Substitutions in an antibody Fv against a DUF86 protein

The target is a DUF86 domain-containing protein from Actinomycetes: MSGKELRPDRHALLELDALLDQIARRRDAGNRTRYDTDADYRWVLHRLWIAVGNEAHAYTEAAGLHPLKVQPWGTLYRLRNVIAHTRLPDIDEDHVWRMTVMRLDSLRDTVRKHLN

The starting Fv, numbered sequentially along each chain, is: VH: DVQLQESGPSLVKPSQTLSLTCSVTGDSSNSGKLSWIRKFPGNRLEYMGYVFDPEMIDYNPSLKSRISITRDTSKNQYYLDLNSVTTEDTATYYCANGNFHYWGQGTLVTVSA VL: DIVLTQSPATLSVTPGNSVSLSCRASQSIYNRLHWYQQKSHESPRLLIKAATILDSGIPSRFSGSGSGTDFTLSINSVETEDFGMYFCQQIRSAPYTFGGGTKLEIK

Folding the sequences together gives this model.
Amino acid sequence: MSGKELRPDRHALLELDALLDQIARRRDAGNRTRYDTDADYRWVLHRLWIAVGNEAHAYTEAAGLHPLKVQPWGTLYRLRNVIAHTRLPDIDEDHVWRMTVMRLDSLRDTVRKHLN
Amino acid sequence: DVQLQESGPSLVKPSQTLSLTCSVTGDSSNSGKLSWIRKFPGNRLEYMGYVFDPEMIDYNPSLKSRISITRDTSKNQYYLDLNSVTTEDTATYYCANGNFHYWGQGTLVTVSA
Amino acid sequence: DIVLTQSPATLSVTPGNSVSLSCRASQSIYNRLHWYQQKSHESPRLLIKAATILDSGIPSRFSGSGSGTDFTLSINSVETEDFGMYFCQQIRSAPYTFGGGTKLEIK
């Protein structure tokens, strides 16, 4: 029975799984109208996607992968950079919502496969 | 300080594929989203689609069977392919960044026999 | 698709006078509307973003108002460089459709 510490790449994947679950719960409790009209709901989703991108970057660093060229981690880090470095009126909100509803489940599957 | 520039042929024959390139400079982070827009004679603008990465692409339903937008991961370049063109595809073609603040200068493509 | 209807199609104005251009959406797009100016042989120039926010470098004589389905671009004291085409674009939901445009011309 190993008492070894959790590897950094596996730690990042566990954090990704938890963050994507938090996004999924908010997607399921909300809708596009709430995203358009409730700034608190929208900004929490922004912050969660930023956190996802940060952990994707941490994973690529720990795994020795290029941070932008290996998918899906590169896409997640690029999304983080766009949200984090763009003034609020300039954020492409339709794109963020489409990531939340169209790509989320495939991202969760990918992370879970890497954990196994 | 982002700059976008369209390039490709100015004349394409009907039934052929129109192929354009958008070159992006001044973006050290590899720009997120890139859209293609065209302007017809008579000043009508049409959103054609975007690419964010190979797995996040959107096409205008009016073009869905004919359009492909792709990104070269080794270059800072984006591509538009429009299949089976007709004279009704004659337009000035633009690329624009994800928030539509930066636009290329546009390239006129004429479809004629 | 979300249809944007711009009116009038052509607007003639004497420099120094003020004008308002209309854009109406077929369904609510909240504040997710951009306004552009396009002069002959130029690329579209973003003027107003999110219905009401002036883009950087745009003169303060331009302003935007409205939300939901009814939007207005106002130009206070039109100048000679303001003549050209004006387009609205919805950015709420792809495809990001444009209005048919309003031509602003000298009276």
């Amino acid at each position: 029975m190993s008492g070894k510490e959790l590897r950094p790449d596996r730690h990042a994947l566990l954090e990704l799984d938890a963050l994507l679950d938090q996004i999924a719960r908010r997607r399921d409790a909300g809708n596009r109208t709430r995203y358009d009209t409730d700034a608190d709901y929208r900004w929490v989703l922004h912050r969660l996607w930023i956190a996802v991108g940060n952990e994707a970057h941490a994973y690529t660093e720990a795994a020795g992968l290029h941070p932008l060229k290996v998918q899906p981690w590169g896409t997640l880090y690029r999304l983080r950079n766009v949200i984090a470095h763009t003034r609020l009126p300039d954020i492409d909100e339709d794109h963020v919502w489409r990531m939340t509803v169209m790509r989320l489940d495939s991202l969760r599957d990918t992370v879970r496969k890497h954990l196994n | 300080d982002v700059q976008l520039q369209e390039s490709g042929p100015s004349l394409v024959k009907p039934s052929q594929t129109l192929s354009l390139t958008c070159s992006v400079t001044g973006d050290s982070s590899n720009s997120g989203k890139l859209s293609w827009i065209r302007k017809f004679p008579g000043n009508r603008l049409e959103y054609m689609g975007y690419v964010f990465d190979p797995e996040m692409i959107d096409y205008n339903p009016s073009l869905k069977s004919r359009i492909s937008i792709t990104r070269d991961t080794s270059k800072n370049q984006y591509y538009l392919d429009l299949n089976s063109v007709t004279t009704e595809d004659t337009a000035t073609y633009y690329c624009a960044n994800g928030n539509f603040h930066y636009w290329g200068q546009g390239t006129l493509v004429t479809v004629s026999a | 698709d979300i249809v944007l209807t711009q009116s009038p199609a052509t607007l003639s104005v004497t420099p120094g006078n003020s004008v308002s251009l209309s854009c109406r959406a077929s369904q609510s797009i909240y504040n997710r509307l951009h306004w552009y100016q396009q002069k002959s042989h130029e690329s579209p120039r973003l003027l107003i973003k999110a219905a009401t926010i002036l883009d950087s470098g745009i003169p303060s004589r331009f302003s935007g108002s409205g939300s939901g389905t009814d939007f207005t671009l106002s130009i206070n004291s039109v100048e000679t460089e303001d003549f050209g085409m004006y387009f609205c674009q919805q950015i709420r939901s792809a495809p990001y459709t444009f209005g048919g445009g309003t031509k602003l011309e000298i009276k």

All structures and effects on binding here are computed, and none has been tested by experiment.

The first step substitutes M to F at heavy position 56 and R to Y at light position 32. Predicted binding improves. The methionine, in CDR-H2, lies against target H95, R98, M99 and R103; the phenylalanine keeps these and also reaches M102. In CDR-L1, the tyrosine trades a salt bridge with target D36 for a hydrogen bond and removes a positive charge from beside target R32 and R42. Fuller packing, less repulsion or both could be responsible, and both substitutions enter the parent sequence.

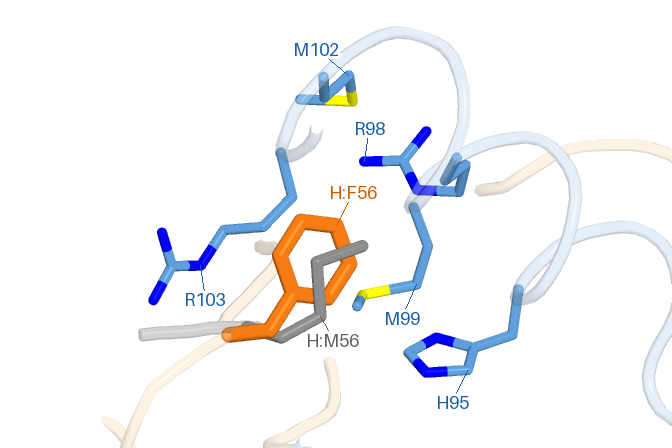
M to F at heavy position 56, with the old side chain gray, the new one orange, and target H95, R98, M99, M102 and R103 blue. The close-ups each come from a single predicted structure, whose polar contacts are dashed; the text counts only contacts that most of the models share.

Next come S to Y at heavy position 29 and Y to H at heavy position 50. Think of the pair as a predicted downgrade to binding. Heavy S29 makes a backbone hydrogen bond to target R78, which the tyrosine only grazes. Heavy Y50 hydrogen-bonds to target H95 and R98, and the histidine, probably too short, makes neither bond. The parent sequence stands.

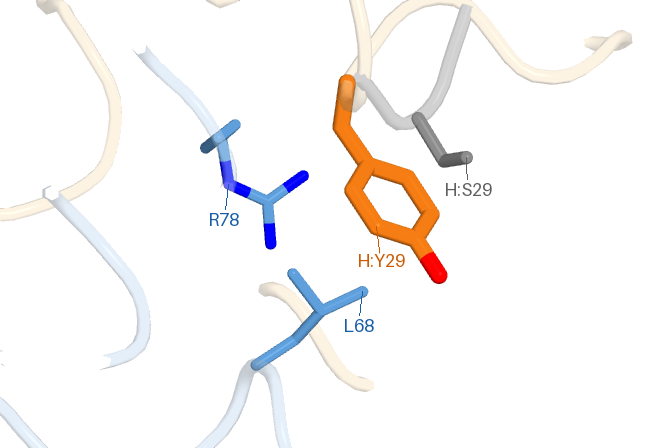
S to Y at heavy position 29, with target L68 and R78.

What F to H at heavy position 52 and E to T at heavy position 55 produce is much weaker predicted binding. In the parent, heavy F52 rests on target T75, R78, L79 and H95, and heavy E55 pairs with target R103. The variant cannot be placed reliably, so I can only infer that a more polar ring, the missing charge or both are costly. Neither is kept.

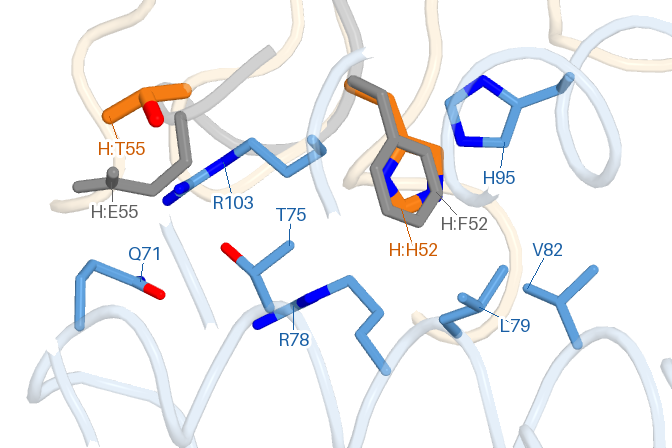
F to H at heavy position 52 and E to T at heavy position 55, overlaid on the parent pose near target T75, R78, L79, H95 and R103.

If D to T at heavy position 58 and R to E at light position 92 are introduced, the computed verdict is severe impairment. Heavy D58 forms a salt bridge with target R98, and light R92, in CDR-L3, forms one with target D36. The variant has no dependable pose, but its side chains can make neither bridge, and the glutamate would presumably repel D36. We stay with the parent.

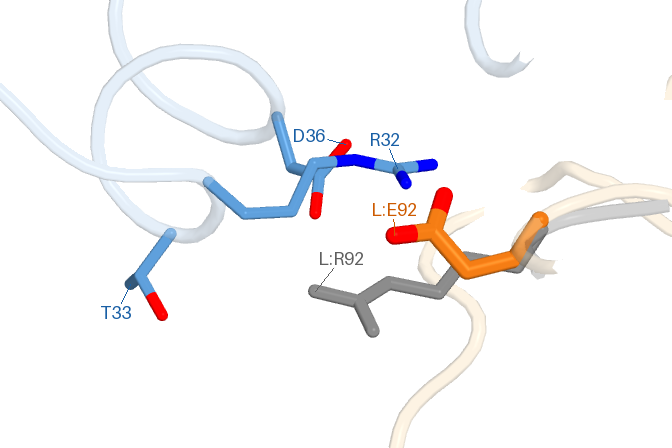
R to E at light position 92, overlaid on the parent pose with target R32, T33 and D36.

With D to E at heavy position 58 and R to D at light position 92, the complex is expected to bind far less tightly than the parent. Again the geometry is uncertain and the pair is dropped. Heavy 58 keeps its charge this time, which casts suspicion on the acid at light 92, although the longer glutamate could also fit poorly against target R98.

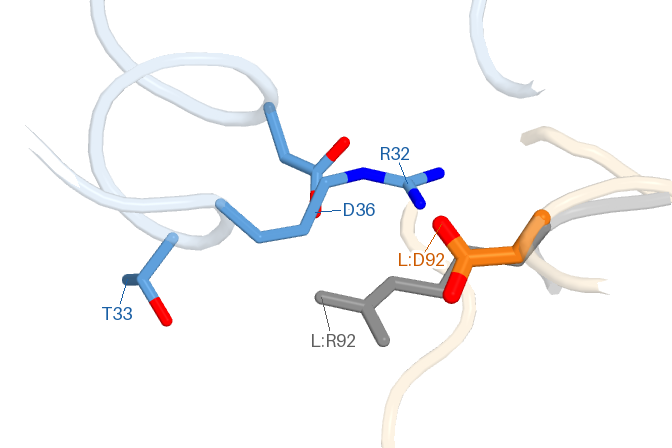
R to D at light position 92, overlaid on the parent pose with target R32, T33 and D36.

Engineer in F to L at heavy position 52 and Y to W at light position 32, and the target is predicted to find a much looser partner. The leucine retains target H95 but lets go of T75, R78 and L79. Nearby, heavy Y50 loses its hydrogen bond to target H95, and heavy F56 loses target M102. The tryptophan still hydrogen-bonds to target D36 and lies against E93, but no longer packs against D36. Both are discarded.

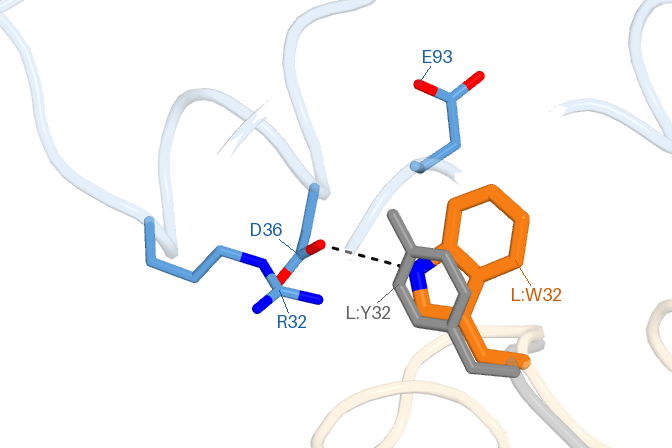
Y to W at light position 32, with target R32, D36 and E93.

With Y to S at light position 30 and Y to D at light position 96, predicted binding worsens sharply. Light Y30 covers target D36 and T37, while light Y96 leans on target D94 and hydrogen-bonds to it. No trustworthy pose emerges, but serine would likely cover less surface, and aspartate would set acid against acid. The tyrosines stay.

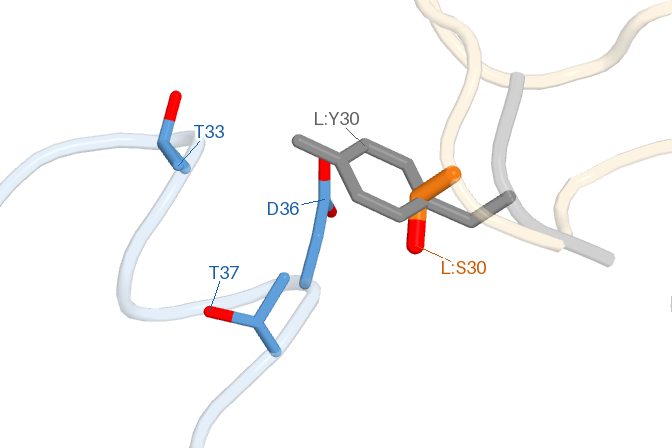
Y to S at light position 30, with target T33, D36 and T37.

Take F to Q at heavy position 56 with Y to R at light position 96, and think of it as a large downgrade in modeled binding. The phenylalanine's packing along target H95 to R103 and the tyrosine's bond to target D94 give way to a different pose. There, heavy Q56 brushes target V44, and light R96 pairs with target D40 and lies against W43. These new contacts apparently cannot replace the old, and the parent is retained.

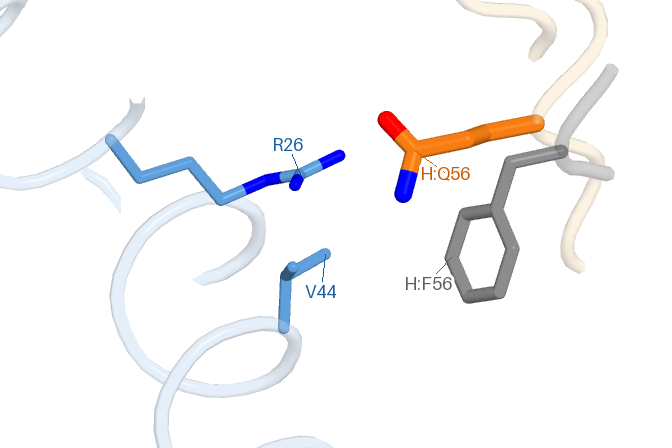
F to Q at heavy position 56, with the parent overlaid on the variant's pose near target R26 and V44.

What F to L at heavy position 52 produces alongside I to V at light position 91 is weaker predicted binding. Either light residue only skims target D94. The leucine again holds just target H95, and the same heavy Y50 and F56 contacts disappear. Seeing this twice suggests that the phenylalanine ring also helps seat its neighbors. The parent is unchanged.

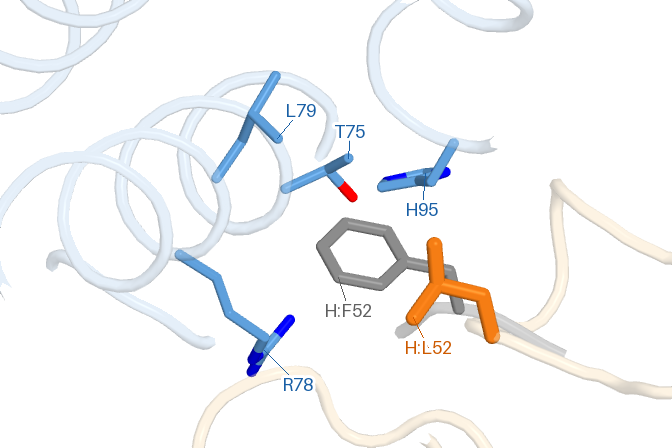
F to L at heavy position 52, with target T75, R78, L79 and H95.

If we introduce Y to L at heavy position 50 and Y to R at light position 30, the predicted verdict is marked impairment. Leucine cannot supply the hydrogen bonds to target H95 and R98. Arginine might pair with target D36, but it removes the ring that covers D36 and T37. Without a credible pose these remain guesses, and neither substitution is adopted.

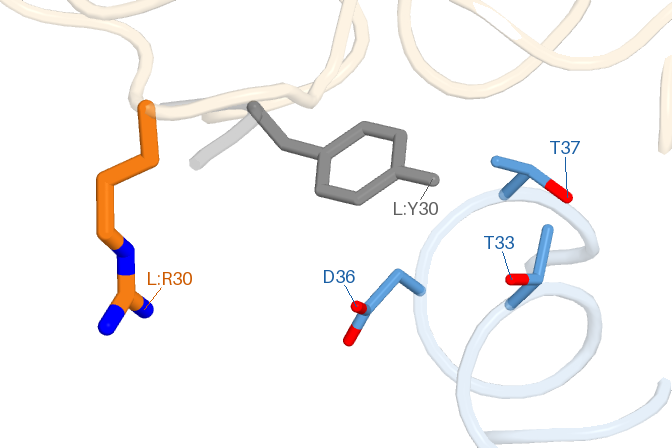
Y to R at light position 30, with target T33, D36 and T37.

The variant with D to T at heavy position 53 and D to G at heavy position 58 is computed to bind far less tightly than the parent. The aspartates provide a hydrogen bond to target T75 and the salt bridge to target R98, respectively; where their replacements sit is unclear. All three variants altering heavy D58 fare badly, though each carries a second substitution. Both aspartates remain.

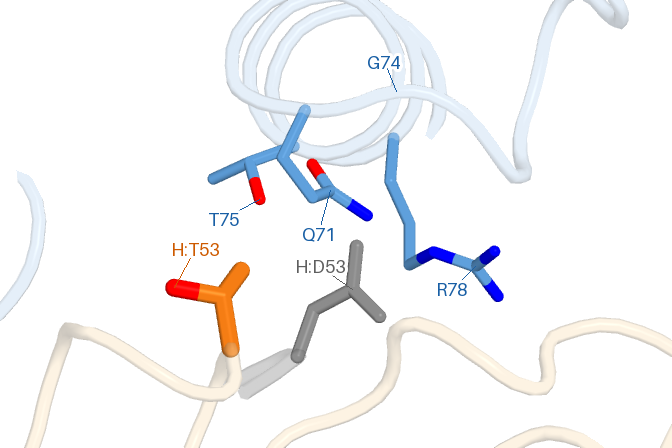
D to T at heavy position 53, overlaid on the parent pose with target Q71, G74, T75 and R78.

Given G to Y at heavy position 98 and Y to R at light position 32, the target is expected to find an essentially unchanged partner. The CDR-H3 glycine hardly reaches target D92, whereas tyrosine meets target V82, T86, I91 and D92 and hydrogen-bonds to the D92 backbone. Heavy D53 and N99 gain hydrogen bonds to target Q71 and the D90 backbone, respectively. The arginine regains its salt bridge to target D36 but again sits near target R32 and R42. Gains and losses may cancel, and the parent stands.

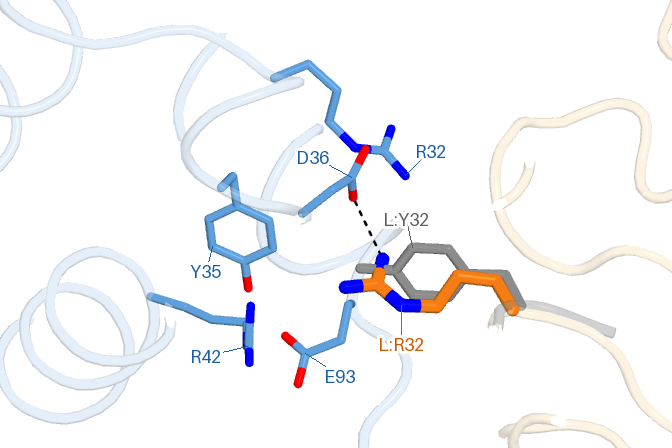
Y to R at light position 32, with target R32, Y35, D36, R42 and E93.

With S to W at heavy position 31 and I to G at light position 91, predicted binding improves. The contacts do not really explain it. Heavy 31, in CDR-H1, exchanges a glancing touch on target V82 for one on R78, and light 91 stays marginal to target D94. Elsewhere, heavy N99 settles against target D92, while light A94 loses its backbone hydrogen bond to target D94. The effect may be indirect, through loop shape. Both substitutions join the parent sequence.

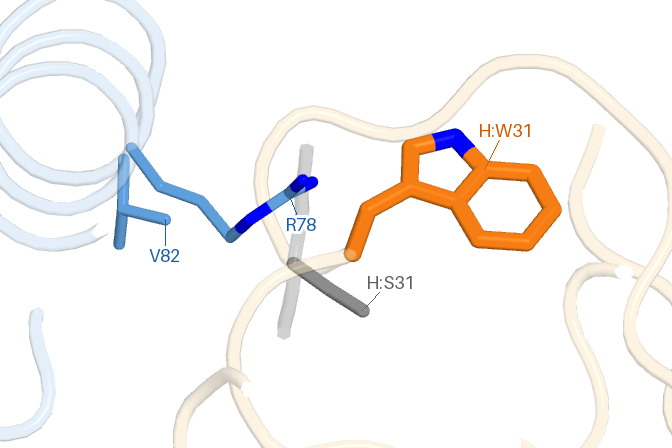
S to W at heavy position 31, with target R78 and V82.

Now take F to W at heavy position 52 and A to T at light position 94, which amount to a predicted downgrade. The larger ring keeps target R78, L79 and H95, gaining V82 but giving up T75. The threonine hydrogen-bonds to target R98, which alanine scarcely touches, yet the extra bond brings no net benefit. The pair is set aside.

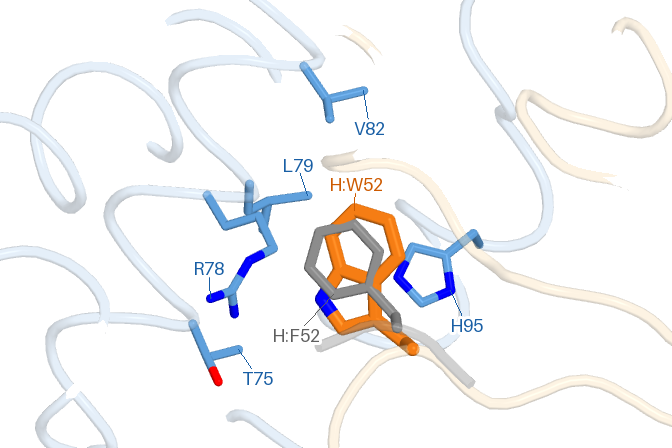
F to W at heavy position 52, with target T75, R78, L79, V82 and H95.

What N to R at heavy position 30 and F to W at heavy position 52 produce is roughly unaltered predicted binding. The asparagine grazes target V82, whereas the arginine lies against target H85, and the tryptophan again trades target T75 for V82. Either the arginine offsets a cost of tryptophan, or tryptophan is nearly neutral and the threonine hurts in the previous step. The parent is kept.

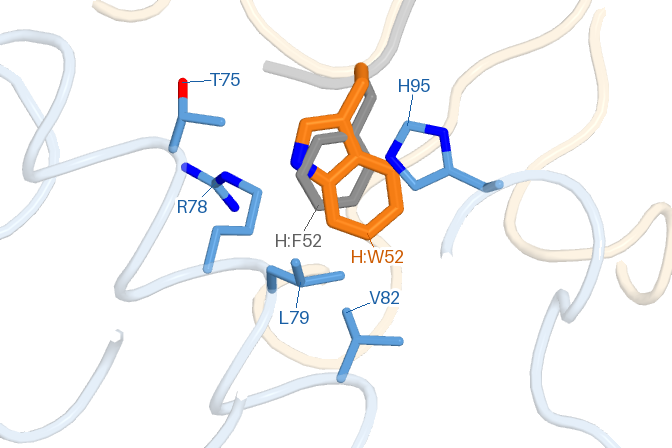
F to W at heavy position 52, beside target T75, R78, L79, V82 and H95.

The best design thus carries heavy W31 and F56 with light Y32 and G91. It is predicted to bind far better than the start, with moderate confidence in its modeled interface: VH: DVQLQESGPSLVKPSQTLSLTCSVTGDSSNWGKLSWIRKFPGNRLEYMGYVFDPEFIDYNPSLKSRISITRDTSKNQYYLDLNSVTTEDTATYYCANGNFHYWGQGTLVTVSA VL: DIVLTQSPATLSVTPGNSVSLSCRASQSIYNYLHWYQQKSHESPRLLIKAATILDSGIPSRFSGSGSGTDFTLSINSVETEDFGMYFCQQGRSAPYTFGGGTKLEIK

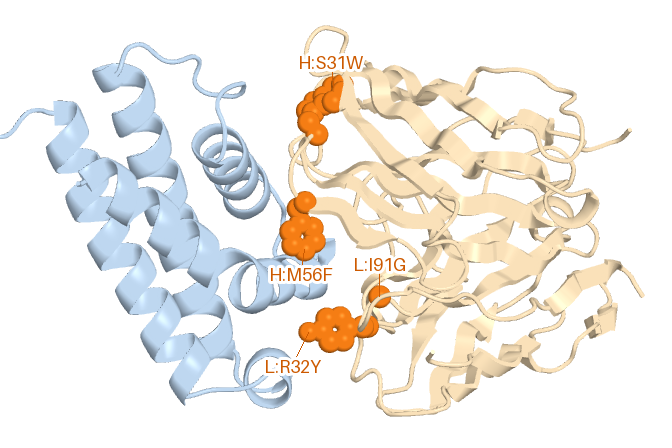
The whole final complex, with the target pale blue, the binder pale orange and side chains that differ from the start as orange spheres.

For this target, the predictions favor an aromatic CDR-H2 bordered by acids. Heavy F52 and F56 cover the helical surface around target L79, H95 and M99, and heavy Y50 hydrogen-bonds to target H95 and R98. Heavy E55 and D58 pair with target R103 and R98, while heavy D53 bonds to target Q71 and T75. The target's acids are met by bases and tyrosines: D36 by light R92 and Y32, with light Y30 alongside, D90 by light K49, D92 by heavy K33, and D94 by light Y96. Heavy W31 and light G91 are favored together, for unclear reasons.

Since every substitution is tested in a pair, the warnings are inferences too. The predictions argue against leucine or histidine at heavy 50 or 52, replacing heavy D58, an acid at light 92, a charge at light 96, and stripping the rings from heavy 56 or light 30.